# Mutating a minibinder against a Caudoviricetes tail terminator

The target was the tail terminator from Caudoviricetes: MTEILLPDPAAARYLKDHLKINMAAKYPDLTYGLRLDGDWTPDAAPALVVFDDSGPVDSAMGGRLIRTRPTLRVVVWSDSLTLSGKIAAYALGQTLSRRAEGFSQILPGTGLLDARDTNNGGIMVSYTVRTRLRVTLVTEP

The starting minibinder was: SISEREAARIYRRLARRMSVAHATGVLLVIAGYFARSNPRASRRFARQARRLGRHLDPEGMEAVAQRSVRRYADNPERLRRRLRAADRQARRSQ

Predicted starting complex, target first:
Amino acid sequence: MTEILLPDPAAARYLKDHLKINMAAKYPDLTYGLRLDGDWTPDAAPALVVFDDSGPVDSAMGGRLIRTRPTLRVVVWSDSLTLSGKIAAYALGQTLSRRAEGFSQILPGTGLLDARDTNNGGIMVSYTVRTRLRVTLVTEP
Amino acid sequence: SISEREAARIYRRLARRMSVAHATGVLLVIAGYFARSNPRASRRFARQARRLGRHLDPEGMEAVAQRSVRRYADNPERLRRRLRAADRQARRSQ
């Protein structure tokens, strides 16, 4: 019996790192982050960003086991629908076919959705996945 | 504008902090910048990219090369912005 089993709060970072590792050979010009750089414009490199949209929390064992099920949203910005779409589709495949470190489960959410970014310019293509984080042992206070 | 010598110095500084894939992408961007104004320099940077990225996906490399000509040829402001973004990304990854 471990003392307390808590989820790691870095869900978006785990998926971002997984995608960076697994997509670099296919898209050497792609950048990865947890937020879009403030000076990004469509003439920059394409950007892939992972957002944590939150999700349900479960507890068990009298509060000694806490799990979260965050929905993660992956968004790709570039200057074209075709490029943003190709990158996002490939990322979705990498998300669902190869489980990232830190997760006990990754399930599909939405499919690919496109939009113009009226604030930064360019074309966004995004998807979501529903996840369940692996828990880790934490020492009691 | 940015000379071939200046571009090479910037690349060498950035590459110390980059993976093979990211460093290859930067070389392809620089080759795209020179594609119209200095085709010999462009070919030198592209050849270096192909040697460095010889284990990367050839279709991905070609796509970056073609896009880089479109976006960066003869545009030193775009190139400088792209290289600054690469520097920021490299510093964060270290």

All structures and effects on binding described here were computed by a structure prediction model, not measured in a laboratory.

## 1. Tyr72→Pro

The mutation was Tyr72→Pro, and the predicted hold on the target was looser. In binder helix 4, Tyr72 had hydrogen-bonded to the backbone of target Asp43. Proline cannot supply that bond and tends to distort helices, either of which may explain why the variant could not be placed reliably.

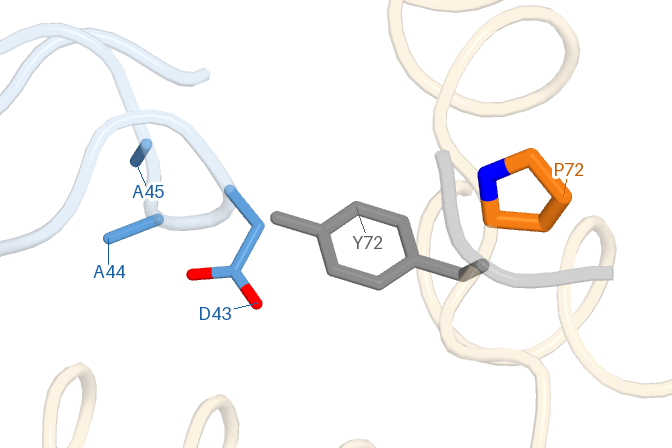
Tyr72→Pro laid onto the earlier pose, with the old side chain gray, the new one orange, and target Asp43, Ala44 and Ala45 blue. Dashes in these pictures mark polar contacts in a single prediction; a bond that most other predictions lack is treated as absent in the text.

## 2. Leu56→Tyr and Gln89→Ala

With Leu56→Tyr and Gln89→Ala in place, predicted binding fell. The binder's loop residue Leu56 had rested against target Ala25, and Gln89 in helix 5 against target Thr31. No dependable complex emerged. Tyrosine may have been too bulky or alanine too short, but their effects could not be separated.

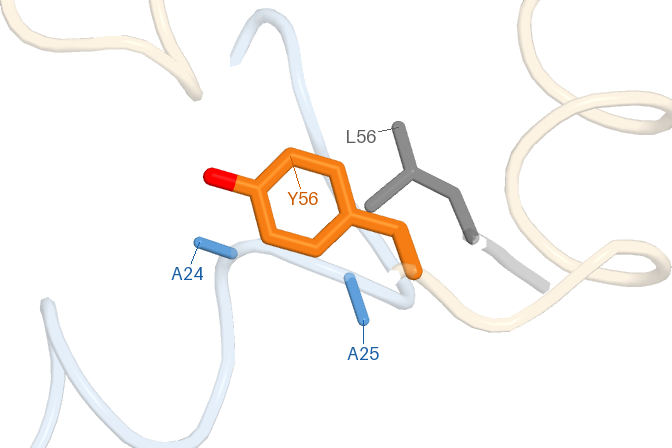
Leu56→Tyr beside target Ala24 and Ala25.

## 3. Ala63→Glu and Val64→Leu

The Ala63→Glu and Val64→Leu mutations helped predicted binding greatly. In helix 4, Glu63 formed a salt bridge with target Lys86, where alanine had made no lasting contact. Leu64 lay against target Pro28 and Asp29, as valine had. The new charge pair, fuller packing or both may have outweighed losses elsewhere, including the bridge from binder Arg67 to target Asp79. This became the running best.

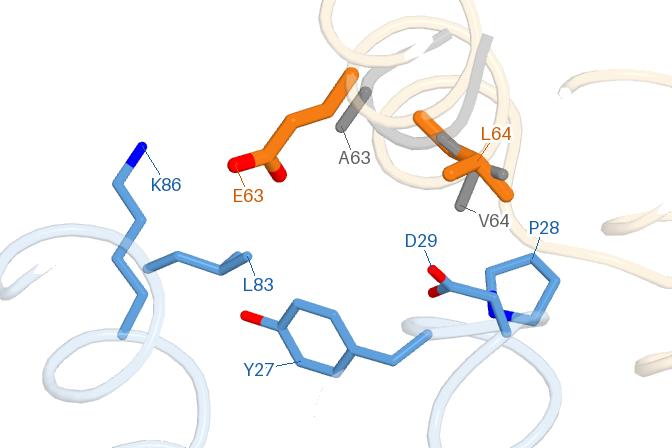
Ala63→Glu and Val64→Leu near target Pro28, Asp29 and Lys86.

## 4. Arg71→Leu

Arg71→Leu likely favored complex formation, according to the model. Arginine in helix 4 had paired with target Asp43 and Asp79 and bonded to the backbone of target Pro42, whereas leucine only leaned on Asp43. Binder Arg67 may have compensated: it left target Asp29 for Asp79 and the backbones of Pro42 and Ala44. Leu71 was carried forward.

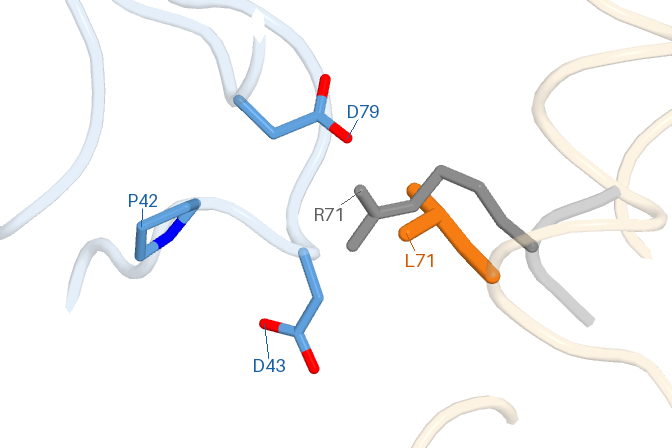
Arg71→Leu among target Pro42, Asp43 and Asp79.

## 5. Tyr72→Phe

The Tyr72→Phe variant was predicted to lose affinity. Removing the hydroxyl removed the hydrogen bond to the backbone of target Asp43, which the ring now only grazed. Binder Arg67 also lost its bonds to target Pro42 and Ala44, suggesting that tyrosine supported a wider polar network in this design.

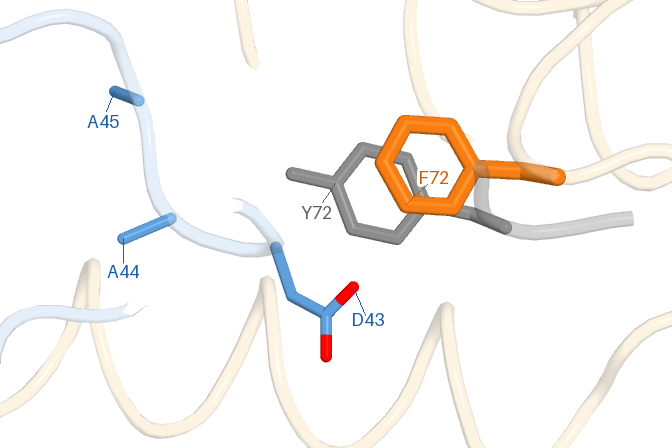
Tyr72→Phe beside target Asp43, Ala44 and Ala45.

## 6. Leu64→Pro and Arg70→Gln

The mutations were Leu64→Pro and Arg70→Gln, and the modelled hold was far looser. Leu64 had contacted target Asp29, and Arg70 had formed a salt bridge with target Asp79. The model found no convincing arrangement. Proline probably disturbed helix 4, although losing the positive charge could also have mattered.

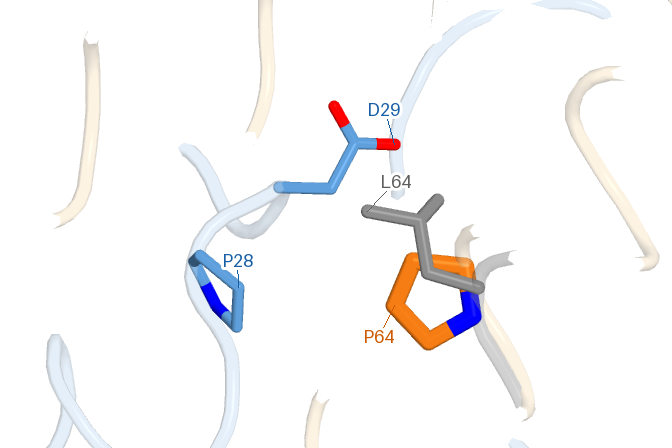
Leu64→Pro beside target Pro28 and Asp29.

## 7. Tyr72→Phe and Ser93→Asn

With Tyr72→Phe and Ser93→Asn in place, computed binding fell. Position 72 again lost its bond to target Asp43, and Asn93 in helix 5 did not keep serine's hydrogen bond to target Lys20. Since Tyr72→Phe had been unfavorable alone, the decline need not have come from asparagine.

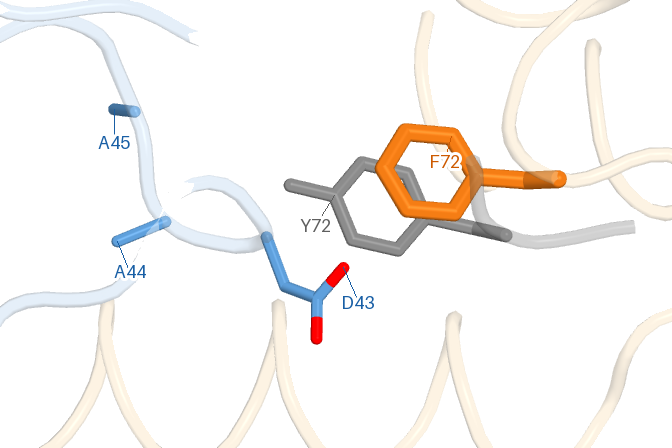
Tyr72→Phe in the double variant, near target Asp43, Ala44 and Ala45.

## 8. His22→Phe

The His22→Phe mutation hurt predicted binding. In helix 2, histidine had only brushed target Pro28 and Leu30, while phenylalanine settled against target Asp29 and Thr31. The added packing did not explain the decline, though covering polar groups with a nonpolar ring can carry a cost.

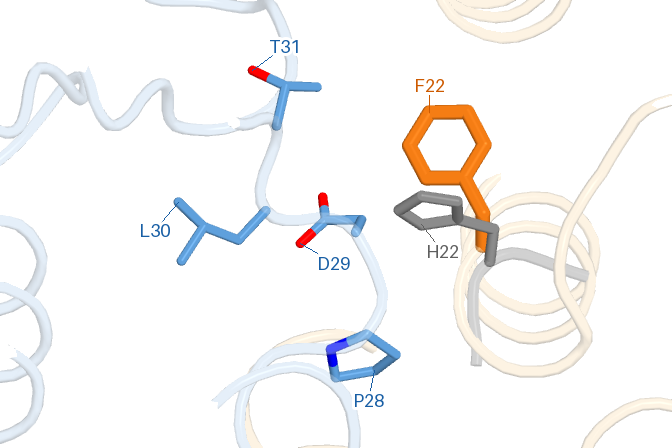
His22→Phe alongside target Pro28, Asp29, Leu30 and Thr31.

## 9. Leu71→Phe

Leu71→Phe was predicted to strongly disfavor complex formation. Leucine had sat against target Asp43, but with phenylalanine the binder's placement became uncertain. A rigid aromatic ring may have fitted this spot less easily than leucine or flexible arginine.

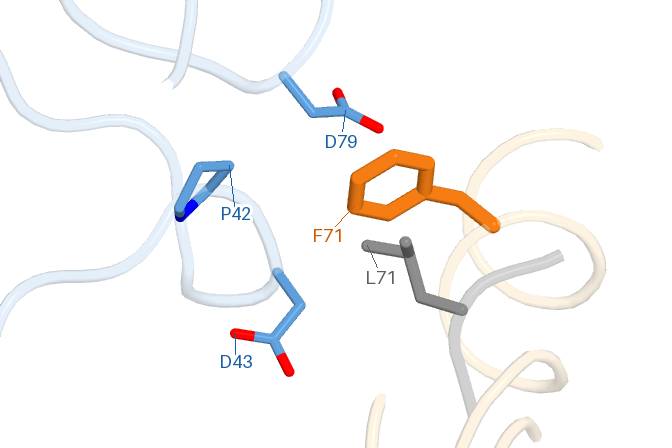
Leu71→Phe laid onto the earlier pose, near target Pro42, Asp43 and Asp79.

## 10. Arg70→Gly, Tyr72→Ala, Arg82→Lys and Gln89→His

The variant carrying Arg70→Gly, Tyr72→Ala, Arg82→Lys and Gln89→His was expected to lose much of its affinity. Binder Arg70 and Arg82 had formed salt bridges with target Asp79 and Asp29, respectively, Tyr72 had bonded to target Asp43, and Gln89 had touched target Thr31. Glycine may also have loosened helix 4. No reliable complex was obtained, and no single mutation could be blamed.

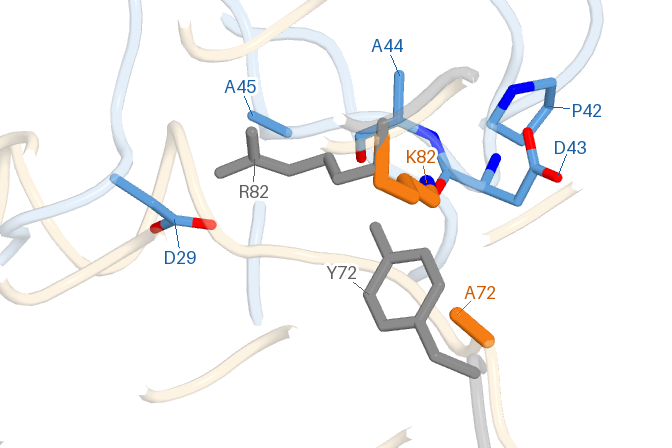
Arg82→Lys and Tyr72→Ala laid onto the earlier pose, near target Asp29, Asp43 and Ala44.

## 11. His22→Gln, Val26→His, Leu71→Arg and Tyr72→Phe

The mutations were His22→Gln, Val26→His, Leu71→Arg and Tyr72→Phe, and the predicted hold was tighter. Gln22 replaced histidine's faint contacts with a main-chain hydrogen bond to target Pro28 and a bond to the backbone of target Leu30. Arg71 recovered its salt bridges with target Asp43 and Asp79 and its bond to Pro42, while binder Arg67 returned to target Asp29.

His26 only skimmed target Asp29, where valine had had no steady partner, and Phe72 gave up tyrosine's hydrogen bond. All four entered the running best, although Leu71→Arg reversed an earlier gain and Tyr72→Phe had been unfavorable alone. Gln22 was a plausible contributor, but no variant isolated it.

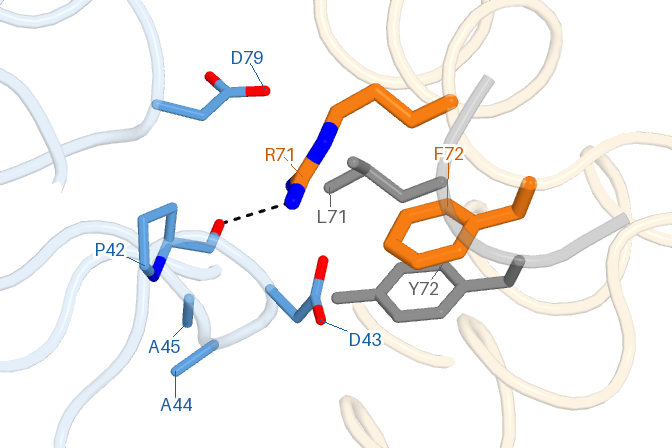
Leu71→Arg and Tyr72→Phe near target Pro42, Asp43, Ala44 and Asp79.

## 12. Ala85→Thr

With Ala85→Thr in place, predicted binding stayed about level. Both side chains rested on target Ala44 from helix 5, so threonine apparently fitted without adding anything useful. The running best kept alanine.

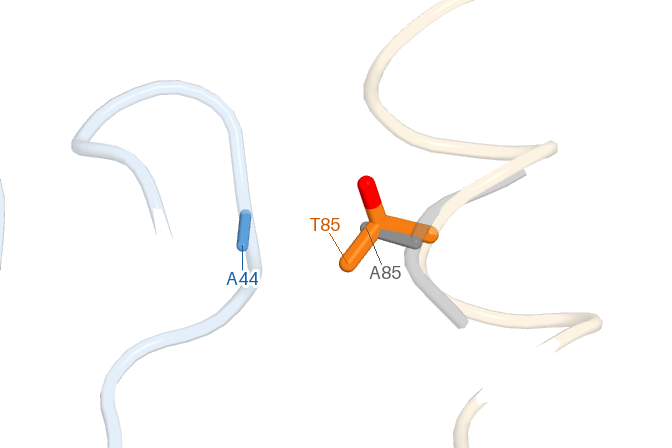
Ala85→Thr beside target Ala44.

## 13. Gly60→Leu

The Gly60→Leu mutation hurt modelled binding severely. Gly60 in helix 4 had lain just within reach of target Lys26, and the leucine variant could not be docked with confidence. There may have been no room for a large side chain, or the backbone may have needed glycine's flexibility.

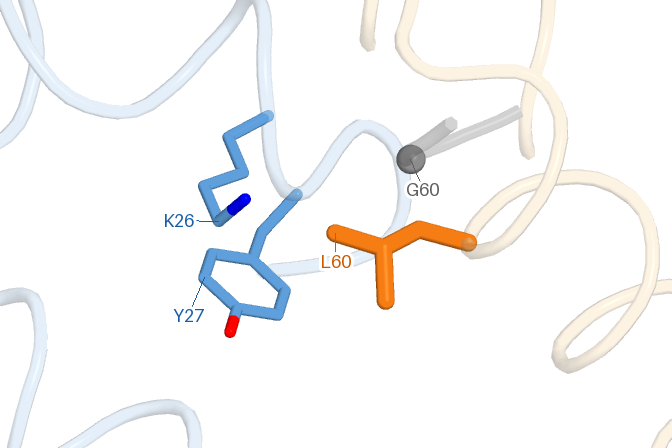
Gly60→Leu beside target Lys26 and Tyr27.

## 14. Leu56→Tyr and Asp57→Asn

Leu56→Tyr with Asp57→Asn was computed to strongly disfavor complex formation. In the binder loop, Asn57 kept the main-chain bond to target Ala25 but, being neutral, lost the salt bridge with target Lys26. Tyr56 still touched target Ala25 but lacked leucine's contact with Pro28, and binder Gln22 lost its bond to target Leu30. Either mutation could have been responsible.

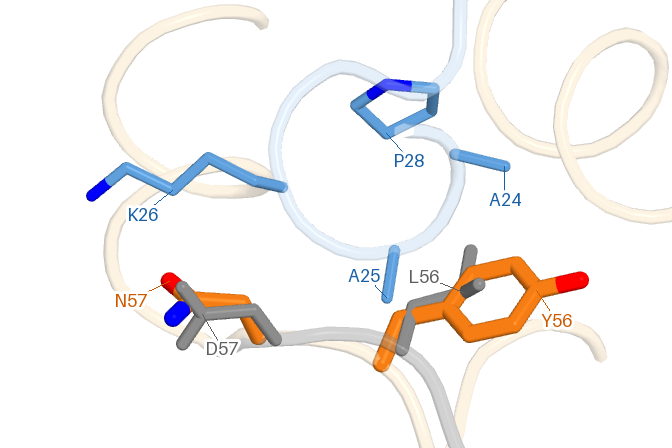
Leu56→Tyr and Asp57→Asn near target Ala25, Lys26 and Pro28.

## 15. Arg81→Tyr

The Arg81→Tyr variant was predicted to roughly keep the affinity of the running best. In helix 5, tyrosine traded the salt bridge with target Asp43 for a bond to the backbone of target Asp39 and packing against Thr41, Asp43 and Ala44. The exchange seemed even, and Arg81 stayed.

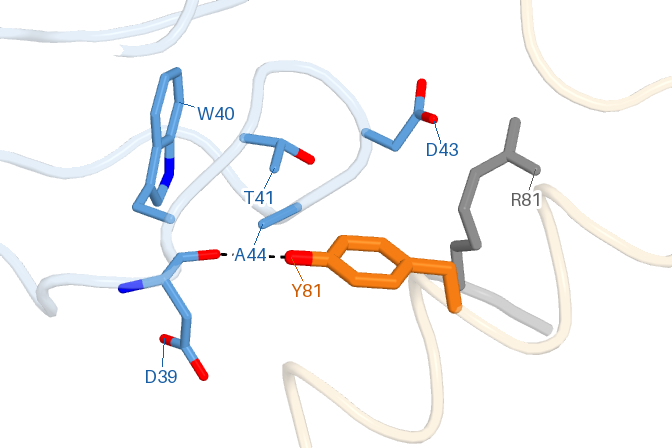
Arg81→Tyr among target Asp39, Thr41, Asp43 and Ala44.

## 16. Met61→Val and Gln89→Met

The mutations were Met61→Val and Gln89→Met, and the predicted hold was neither clearly tighter nor looser. Val61 lost a marginal contact with target Pro28. Met89 kept glutamine's contact with target Thr31 and reached target Asp37, while binder Arg92 stopped packing there. Neither mutation was kept.

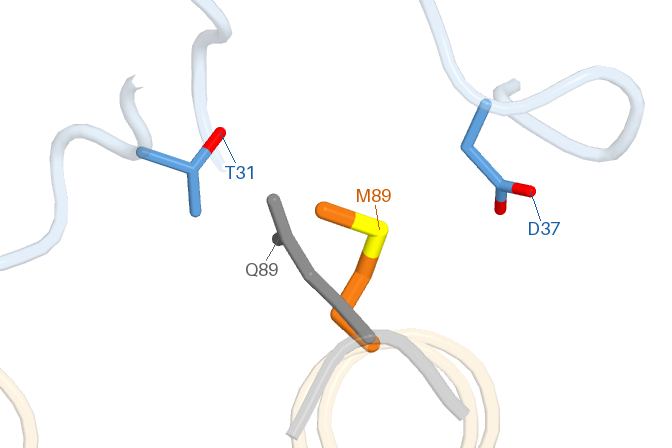
Gln89→Met beside target Thr31 and Asp37.

## What this target wants from a binder

Variant 11 was the overall best and was predicted to bind far better than the start. It carried His22→Gln, Val26→His, Ala63→Glu, Val64→Leu and Tyr72→Phe.

Its sequence was: SISEREAARIYRRLARRMSVAQATGHLLVIAGYFARSNPRASRRFARQARRLGRHLDPEGMEELAQRSVRRFADNPERLRRRLRAADRQARRSQ

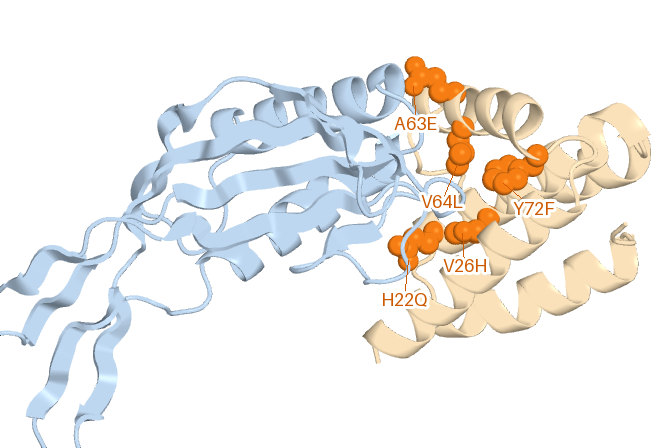
The final complex, with the target pale blue, the binder pale orange and side chains that differ from the start as orange spheres.

The predictions favored positive side chains facing the target's acidic loops. Binder Arg67 and Arg82 paired with target Asp29, binder Arg71, Arg78 and Arg81 with target Asp43, and binder Arg88 and Arg92 with target Asp39. Not every charge was needed: leucine improved on Arg71 in one background, and tyrosine matched Arg81.

Along target Ala24 to Leu30, the favored binder offered aliphatic packing from Ala21, Leu56 and Leu64, hydrogen bonds from Gln22, and a negative Asp57 opposite target Lys26. Glu63 and Leu64 brought a large predicted gain together, although the bridge to target Lys86 was not among the final design's main contacts.

The predictions argued against proline in binder helix 4, bulk at position 60, phenylalanine at 22 or 71, and the combinations containing Tyr56. At position 72 they preferred tyrosine in the only direct comparison, with phenylalanine succeeding only alongside the other mutations of variant 11.